The target is the energy transducer TonB from an unclassified Sphingomonas, possibly a single domain of it: MTFSPALIFLGLVLGAQAPAPDPAPLGPGWQAVSLPDGAELRYLPPPVSEADYPARARRIDAQGTSLLRLQVDPSGKIRDCAIARSSGFPVLDEHACLLYRSRARFEPRGMTQTITLHAPLTWRLEDPPPPPPATPPGGQ

The starting design is an 86-residue minibinder: MKRIKIVQNPAAQISPDENGNIISLNAEEMYKAMGGDPDDDDPEILAIMQEMERLAAEGKSSAIEPIFDLMERLQQILNRRRAERQ

Co-folded model of the target and the binder:
């Protein structure tokens, strides 16, 4: 009986995983989303201040929450930014996507597919705090 | 003259499931970001936050719209409470 199986030892060296480093702590303002199979997306929402409130919005006292729907690919790039829920003011909604596209950072870790991230951005107008009561001058 | 307050709500986050969507939600942090008082024990506020967390725990993409409907309702309650205090 002559059966000579060709022994092809495909030495698949599975890439040895380097020892996992200790997880770095999140920096200020960073958030983390746990993903399947131990993957993670770390991200930094856009740094914003009152100076970023659009002048057009100030003229009409626009306020509210824009809810964005972002698609983030495994390289950390935003592939799409859509308005999932409007703030009621297009000037705020459009500005929110601009801020995310220009200033947000995404650091995928072990991520293998595009994910959908819903991200709110709220502008709120507040009355100023009342001034402290005046201290009366000493009586005469 | 009104002051501008910017709030970057920390986490209405969605991660993939088998169907490509996962919901990561901390309702208390979202409520605080909306200007809510964490010591407020109004049962309607508490029920809304509990339902948002229940829907997020299901992890289905069909929960996204109801969660944000509840968030909008929560904002309306907070706006009403603010007006009543004036």
């Amino acid at each position: 009986m002559t059966f000579s199986p060709a022994l092809i030892f495909l030495g698949l060296v599975l890439g040895a995983q380097a020892p996992a480093p200790d997880p770095a702590p999140l920096g200020p303002g960073w958030q983390a989303v746990s993903l399947p199979d131990g993957a993670e997306l770390r991200y930094l929402p856009p740094p914003v201040s009152e100076a970023d409130y659009p002048a057009r919005a100030r003229r009409i006292d626009a306020q509210g929450t824009s809810l964005l729907r972002l698609q983030v690919d495994p390289s950390g790039k935003i592939r799409d930014c859509a308005i999932a829920r409007s703030s009621g003011f297009p000037v705020l909604d459009e500005h929110a996507c601009l801020l995310y596209r220009s200033r947000a950072r995404f650091e995928p870790r072990g991520m293998t597919q595009t994910i959908t991230l819903h991200a709110p951005l709220t502008w709120r107008l507040e009355d100023p705090p009342p001034p402290p009561p005046a201290t009366p001058p000493g009586g005469q | 003259m009104k002051r501008i307050k910017i709030v970057q709500n920390p986490a209405a986050q969605i991660s993939p499931d088998e169907n490509g969507n996962i919901i990561s939600l901390n309702a208390e942090e979202m409520y605080k970001a909306m200007g809510g008082d964490p010591d407020d024990d109004d049962p309607e506020i508490l029920a809304i936050m509990q339902e948002m967390e229940r829907l997020a725990a299901e992890g289905k993409s069909s929960a996204i719209e109801p969660i944000f409907d509840l968030m909008e309702r929560l904002q309306q309650i907070l706006n009403r409470r603010r007006a009543e205090r004036q």

The site follows the target's strand residues from Ile115 to Glu126, flanked by Tyr43 to Arg58 and by Thr65, Leu67 and Arg85. All structures and binding effects here are computed, and none is measured in a laboratory. Each round mutates the best binder so far, the running best, and is compared with it.

Problem: Round 1 makes Ile6Val in the binder's first strand. What happens?

Solution: Predicted binding is essentially unchanged, so Ile6 stays. Neither version can be placed reliably on the target, leaving no contacts to interpret.

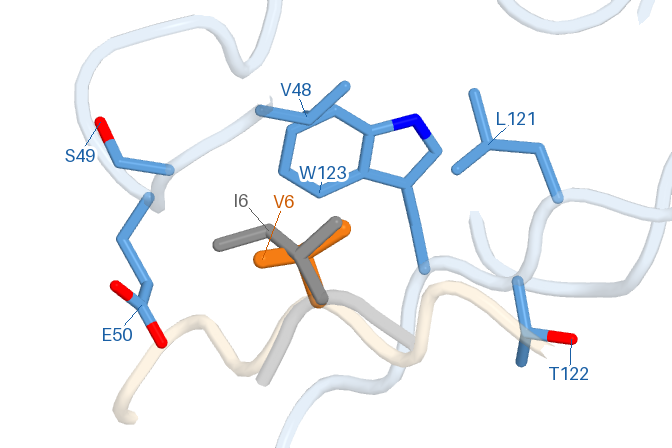
Ile6Val near target Val48, Leu121 and Trp123, with the old side chain gray, the new one orange and target residues blue. In every panel, a dashed line is a polar contact in that particular model; the description keeps to bonds found in a majority of the models.

Problem: Round 2 combines Ile4Pro in the first strand with Arg82Phe in the third helix. How does the pair fare?

Solution: It gives a predicted gain and becomes the running best. The binder now has a defined position, with Pro4 against target Glu50, Tyr53 and Arg58, while Phe82 makes no consistent contact. Proline's ring may suit that patch, but neither mutation is tested alone.

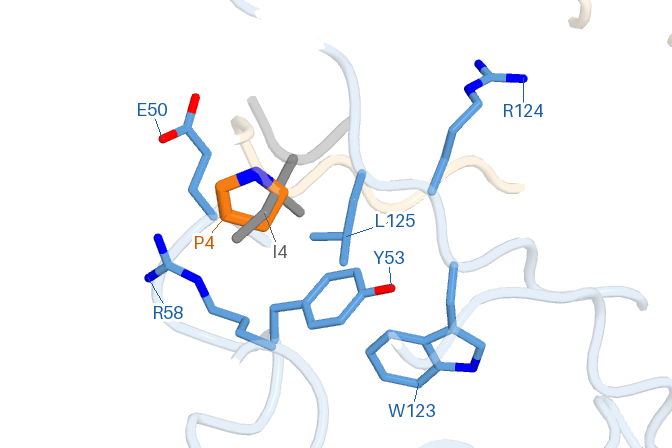
Ile4Pro with target Glu50, Tyr53 and Arg58.

Problem: What follows from round 3's Lys5Tyr in the first strand and Gln75Lys in the third helix?

Solution: The pair is predicted to weaken binding and is dropped. Lys5 pairs its backbone with target Arg124, which Gln75 grazes. After the mutations the binder's placement becomes uncertain, and either could be responsible.

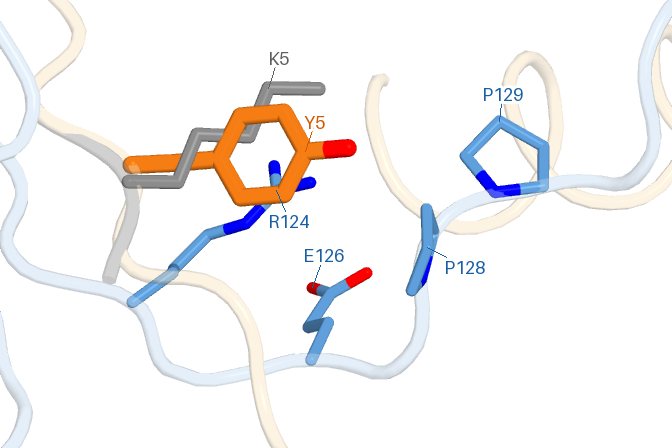
Lys5Tyr near target Arg124 and Glu126.

Problem: Round 4 tries Pro16Thr in the second strand. What is the effect?

Solution: This is a better predicted binder, and Thr16 is kept. Pro16 only brushes target Thr116, whereas Thr16 forms a backbone hydrogen bond with it. Proline lacks an amide hydrogen, so replacing it probably eases strand pairing. Binder Gln13 and Glu18 also gain hydrogen bonds, to target Tyr100 and Gln113 respectively.

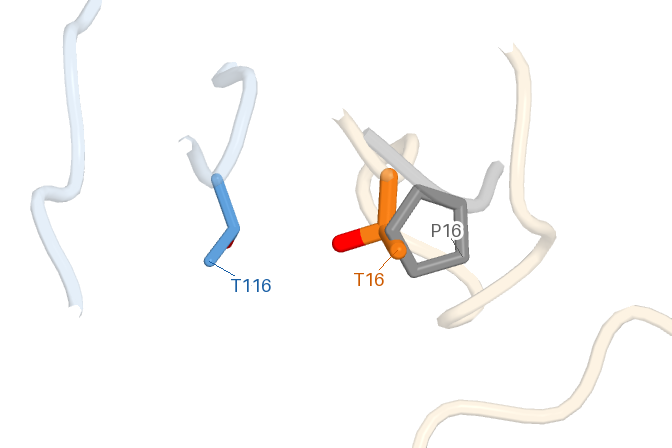
Pro16Thr beside target Thr116.

Problem: How does the loop mutation Asp17Tyr fare in round 5?

Solution: A predicted loss results, and Asp17 stays. Aspartate lightly touches target Gln113, Thr114 and Ile115, while tyrosine lies against Leu35, Pro36, Gln113 and Ile115. Binder Glu18 loses its packing with target Gln113, so the ring may displace a useful neighbour.

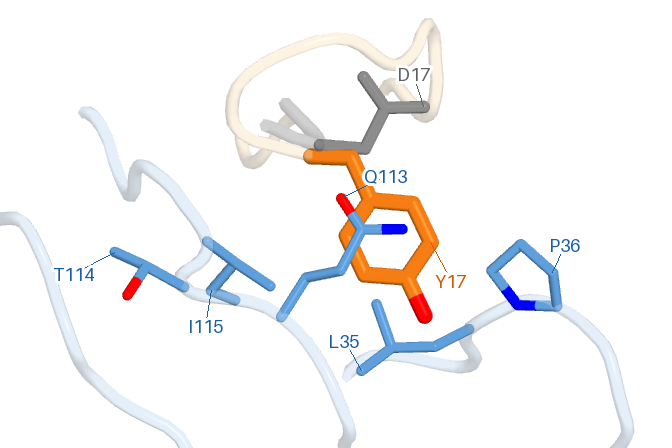
Asp17Tyr among target Leu35, Pro36, Gln113 and Ile115.

Problem: Round 6 puts Gln8Ile in the loop after the first strand. What happens?

Solution: The mutation is predicted to strengthen binding and is carried forward. Glutamine's hydrogen bond to the backbone of target Pro46 gives way to isoleucine nestling among Pro45, Pro46, Val48 and Leu121. That greasy patch appears to prefer a hydrophobic partner.

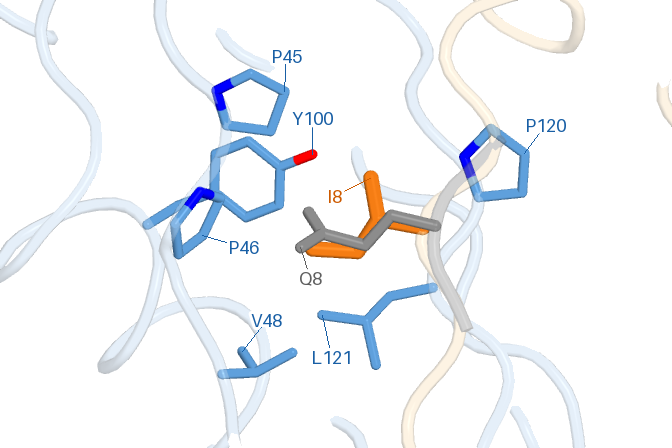
Gln8Ile with target Pro45, Pro46, Val48 and Leu121.

Problem: Round 7 pairs Ile14Ser in the second strand with Phe82Gln in the third helix. What is the result?

Solution: The variant is a poorer predicted binder and is set aside. Ser14 retains the backbone bond with target His118, and neither residue at binder position 82 holds a lasting contact. The contacts do not explain the loss or assign it to either mutation.

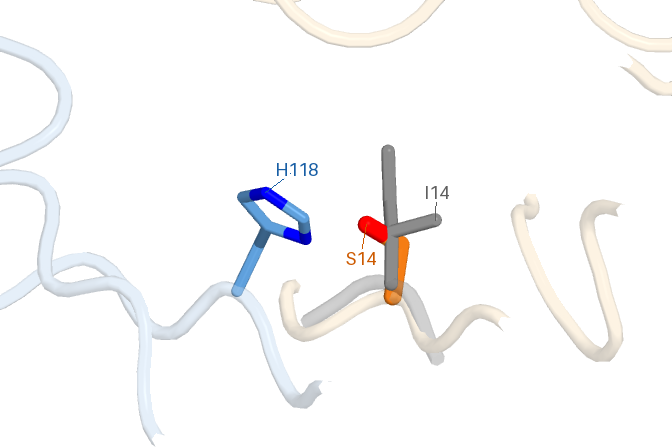
Ile14Ser beside target His118.

Problem: What does the loop mutation Ala12Asp do in round 8?

Solution: Predicted binding stays about level, and Ala12 remains. Both side chains rest against target Pro120. Binder Ile8 loses contact with target Pro45, at no clear cost.

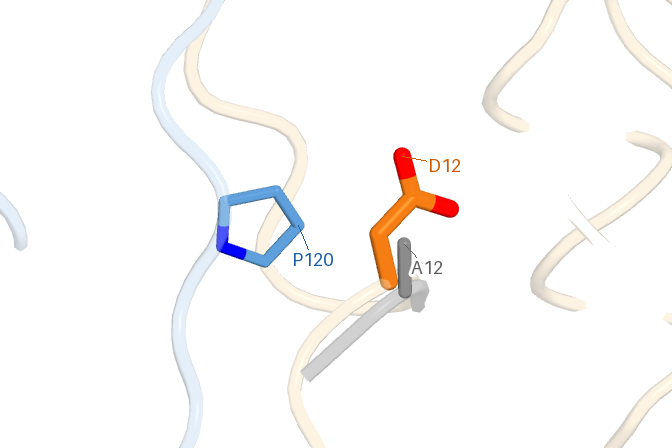
Ala12Asp next to target Pro120.

Problem: Round 9 makes Ile14Gln alone. How does it compare?

Solution: The predicted loss is large, so Ile14 stays. The backbone bond with target His118 survives, but binder Phe68 loses contact with that histidine, and binder Glu18 loses its backbone hydrogen bond to target Gln113. A flexible polar side chain may support this strand less well than isoleucine.

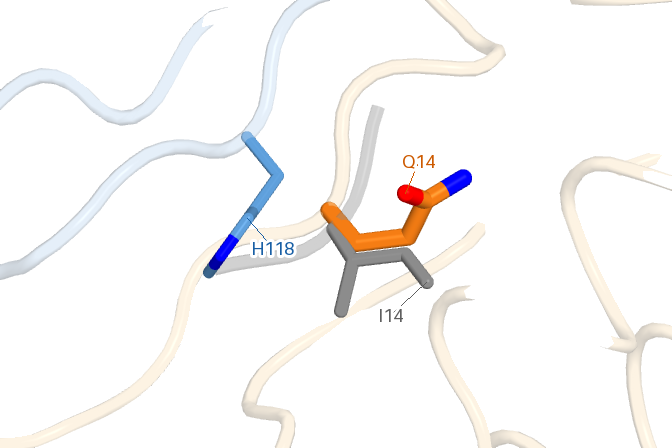
Ile14Gln beside target His118.

Problem: Round 10 tries Glu18Thr in the loop after the second strand. What follows?

Solution: It is predicted to weaken binding and is discarded. Glu18 bonds through its backbone to target Gln113 and through its side chain to the backbone of Thr114. Threonine touches both and bonds to Gln113 through its hydroxyl, but may be too short to reproduce glutamate's arrangement.

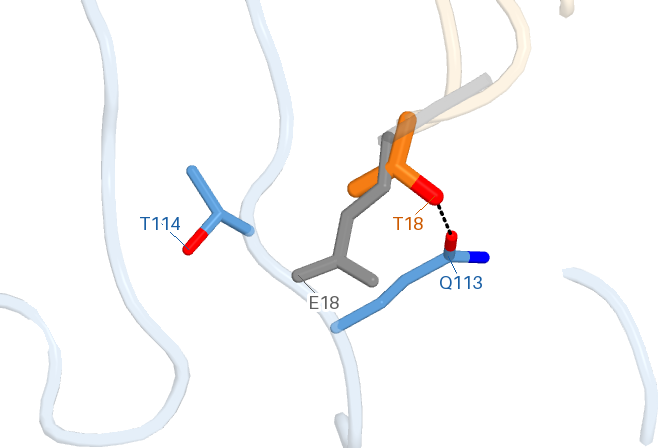
Glu18Thr with target Gln113 and Thr114.

Problem: What comes of Phe68Trp, in the third helix, in round 11?

Solution: This is a poorer predicted binder, and Phe68 stays. Phenylalanine sits against target Leu67, His118 and Pro120, and tryptophan trades Pro120 for Arg85. Binder Pro10 gains contact with target Tyr43, but binder Gln13 loses Tyr43, Tyr100 and Leu117. The larger ring may shift the binder's seating.

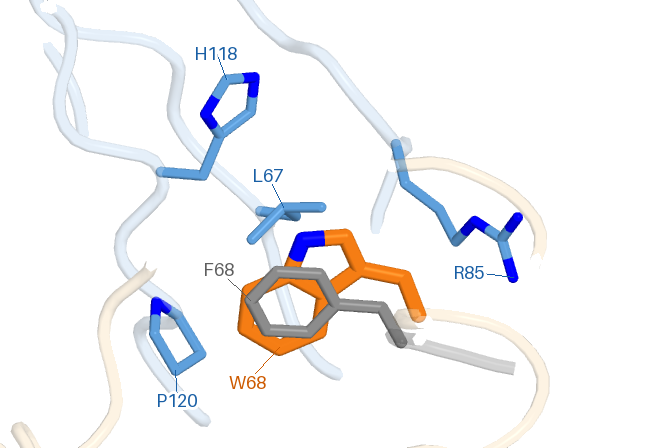
Phe68Trp among target Leu67, Arg85, His118 and Pro120.

Problem: Round 12 makes Glu18Met. What is the effect?

Solution: The outcome is a predicted loss, and Glu18 is retained. Methionine touches target Gln113 without either of glutamate's hydrogen bonds. Binder Pro10 gains a bond to target Tyr43, while binder Gln13 loses its bond to target Tyr100. Taken with threonine, this suggests that both reach and polarity matter here.

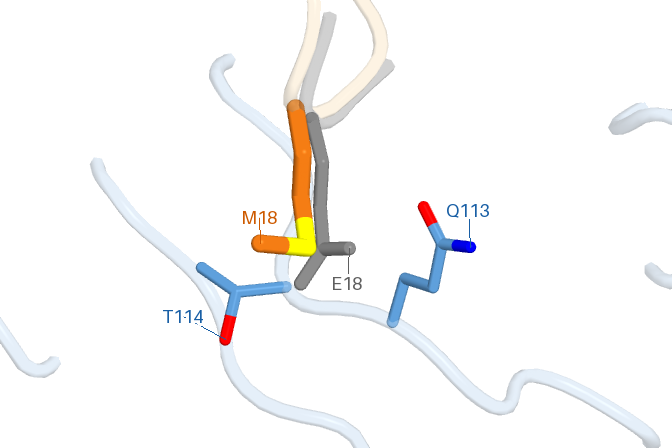
Glu18Met with target Gln113 and Thr114.

Problem: How does Ile14Val fare in round 13?

Solution: Predicted binding hardly moves, so the running best stands. Valine keeps the backbone bond with target His118, as serine and glutamine do. The difference may be that valine, like isoleucine, is hydrophobic and beta-branched, which suits a strand.

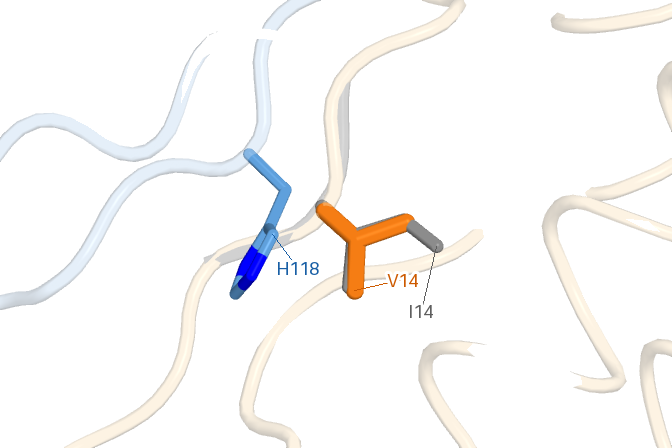
Ile14Val beside target His118.

Problem: Round 14 joins Val7Tyr in the first strand to Glu72Asp in the third helix. What happens?

Solution: The pair brings a large predicted gain and is adopted. Tyr7 keeps valine's backbone bond with target Thr122, lies along Arg124 and Glu126, and hydrogen-bonds to Glu126. Asp72 preserves the salt bridge with target Arg85 and packs against it. Binder Pro10 and Ile14 add contacts with target Tyr43 and His118 respectively, while binder Gln13 loses Tyr43 and Tyr100. Tyrosine's reach is a plausible cause, but the mutations are not separated.

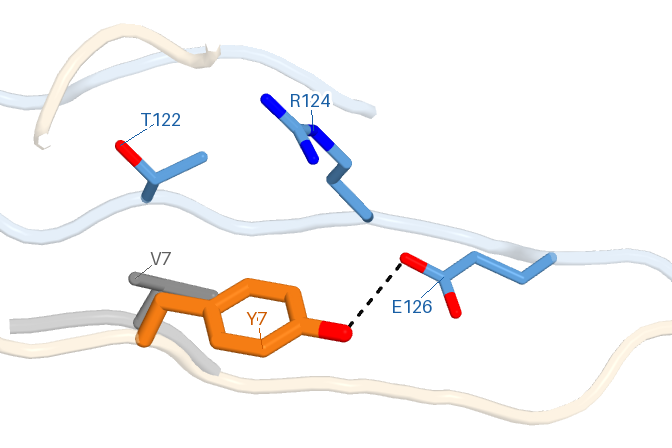
Val7Tyr with target Thr122, Arg124 and Glu126.

Problem: Round 15 makes Leu78Ile in the third helix. What is the result?

Solution: The mutation is predicted to strengthen binding and joins the running best. Leucine has no persistent target contact and isoleucine only skims Arg124, so the effect may be indirect. Binder Tyr7, Gln75 and Phe82 gain contacts with target Thr122, Thr65 and Arg124 respectively, although binder Glu18 loses a backbone bond with target Thr114.

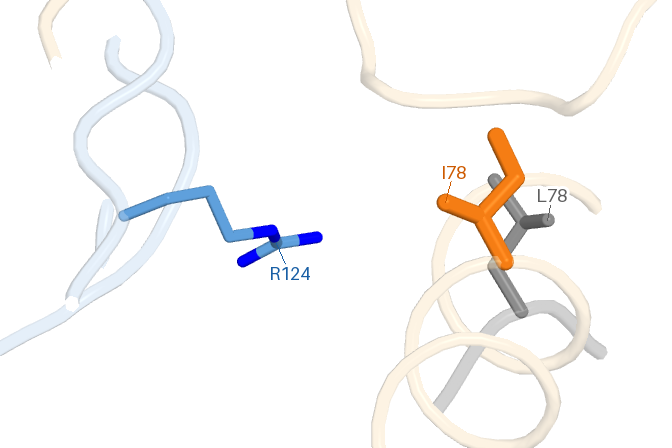
Leu78Ile near target Arg124.

Problem: What does the loop mutation Pro10Met do in round 16?

Solution: It yields a much poorer predicted binder, and Pro10 stays. Methionine keeps the backbone hydrogen bond to target Tyr43 and still touches Tyr43 and Pro45, but loses Gln31. That small change hardly explains the size of the loss, so proline's rigidity may be shaping the loop.

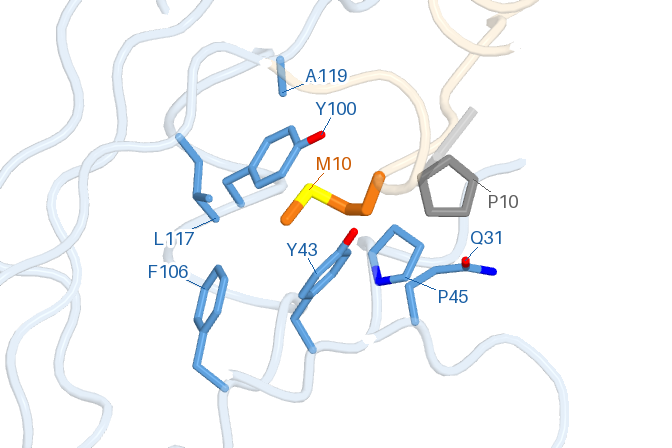
Pro10Met near target Gln31, Tyr43 and Pro45.

Problem: Round 17 tries Arg3Lys in the first strand. How does it compare?

Solution: There is no clear predicted change, and Arg3 remains. Lysine keeps the backbone bond with target Glu126 and loses contact with Pro128, which therefore seems dispensable.

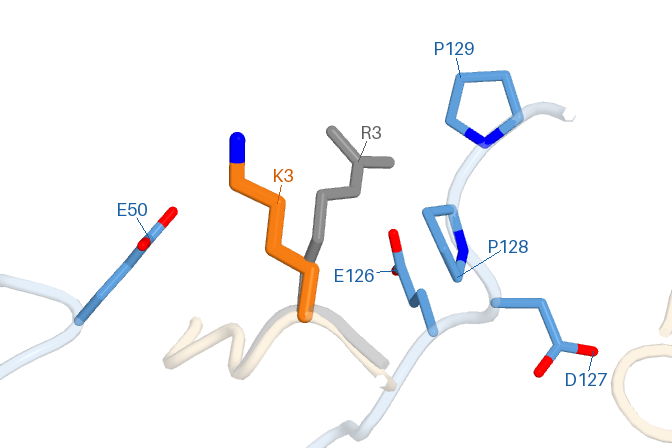
Arg3Lys near target Glu126 and Pro128.

The overall best is the design from round 15, a far better predicted binder than the start, with a confidently modelled interface. It carries Ile4Pro, Val7Tyr, Gln8Ile, Pro16Thr, Glu72Asp, Leu78Ile and Arg82Phe: MKRPKIYINPAAQISTDENGNIISLNAEEMYKAMGGDPDDDDPEILAIMQEMERLAAEGKSSAIEPIFDLMDRLQQIINRRFAERQ

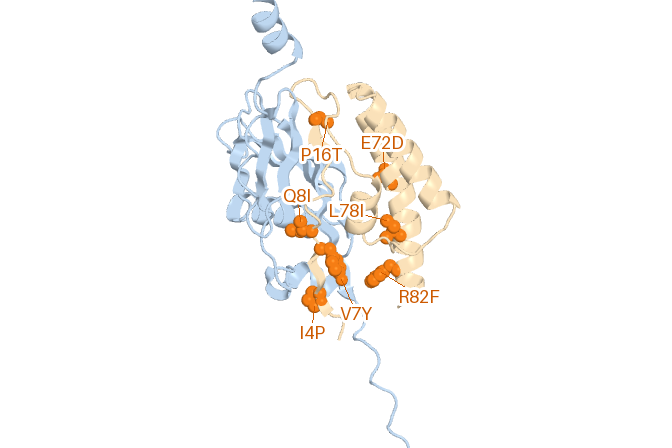
The final complex, with the target pale blue, the binder pale orange and the side chains that differ from the start as orange spheres.

The predictions favor a binder that pairs backbones with the target's strand: binder positions 3, 5 and 7 with target Glu126, Arg124 and Thr122, and positions 14 and 16 with target His118 and Thr116. Position 14 suits isoleucine or valine, and position 16 suits threonine over proline.

Around that pairing, they favor hydrophobic Ile8 in the target's Pro45, Val48 and Leu121 patch, rigid Pro10 by target Tyr43, Glu18 at target Gln113, Phe68 against target Leu67 and His118, and isoleucine at 78. The best design also sets Pro4 against target Tyr53, Tyr7 along target Arg124 and Glu126, and acidic Glu65, Asp69 and Asp72 around target Arg85, though none of these is tested alone.

The predictions disfavor glutamine at binder position 14, methionine at 10, threonine or methionine at 18, and extra aromatic bulk at 17 or 68, even where it reaches new target residues.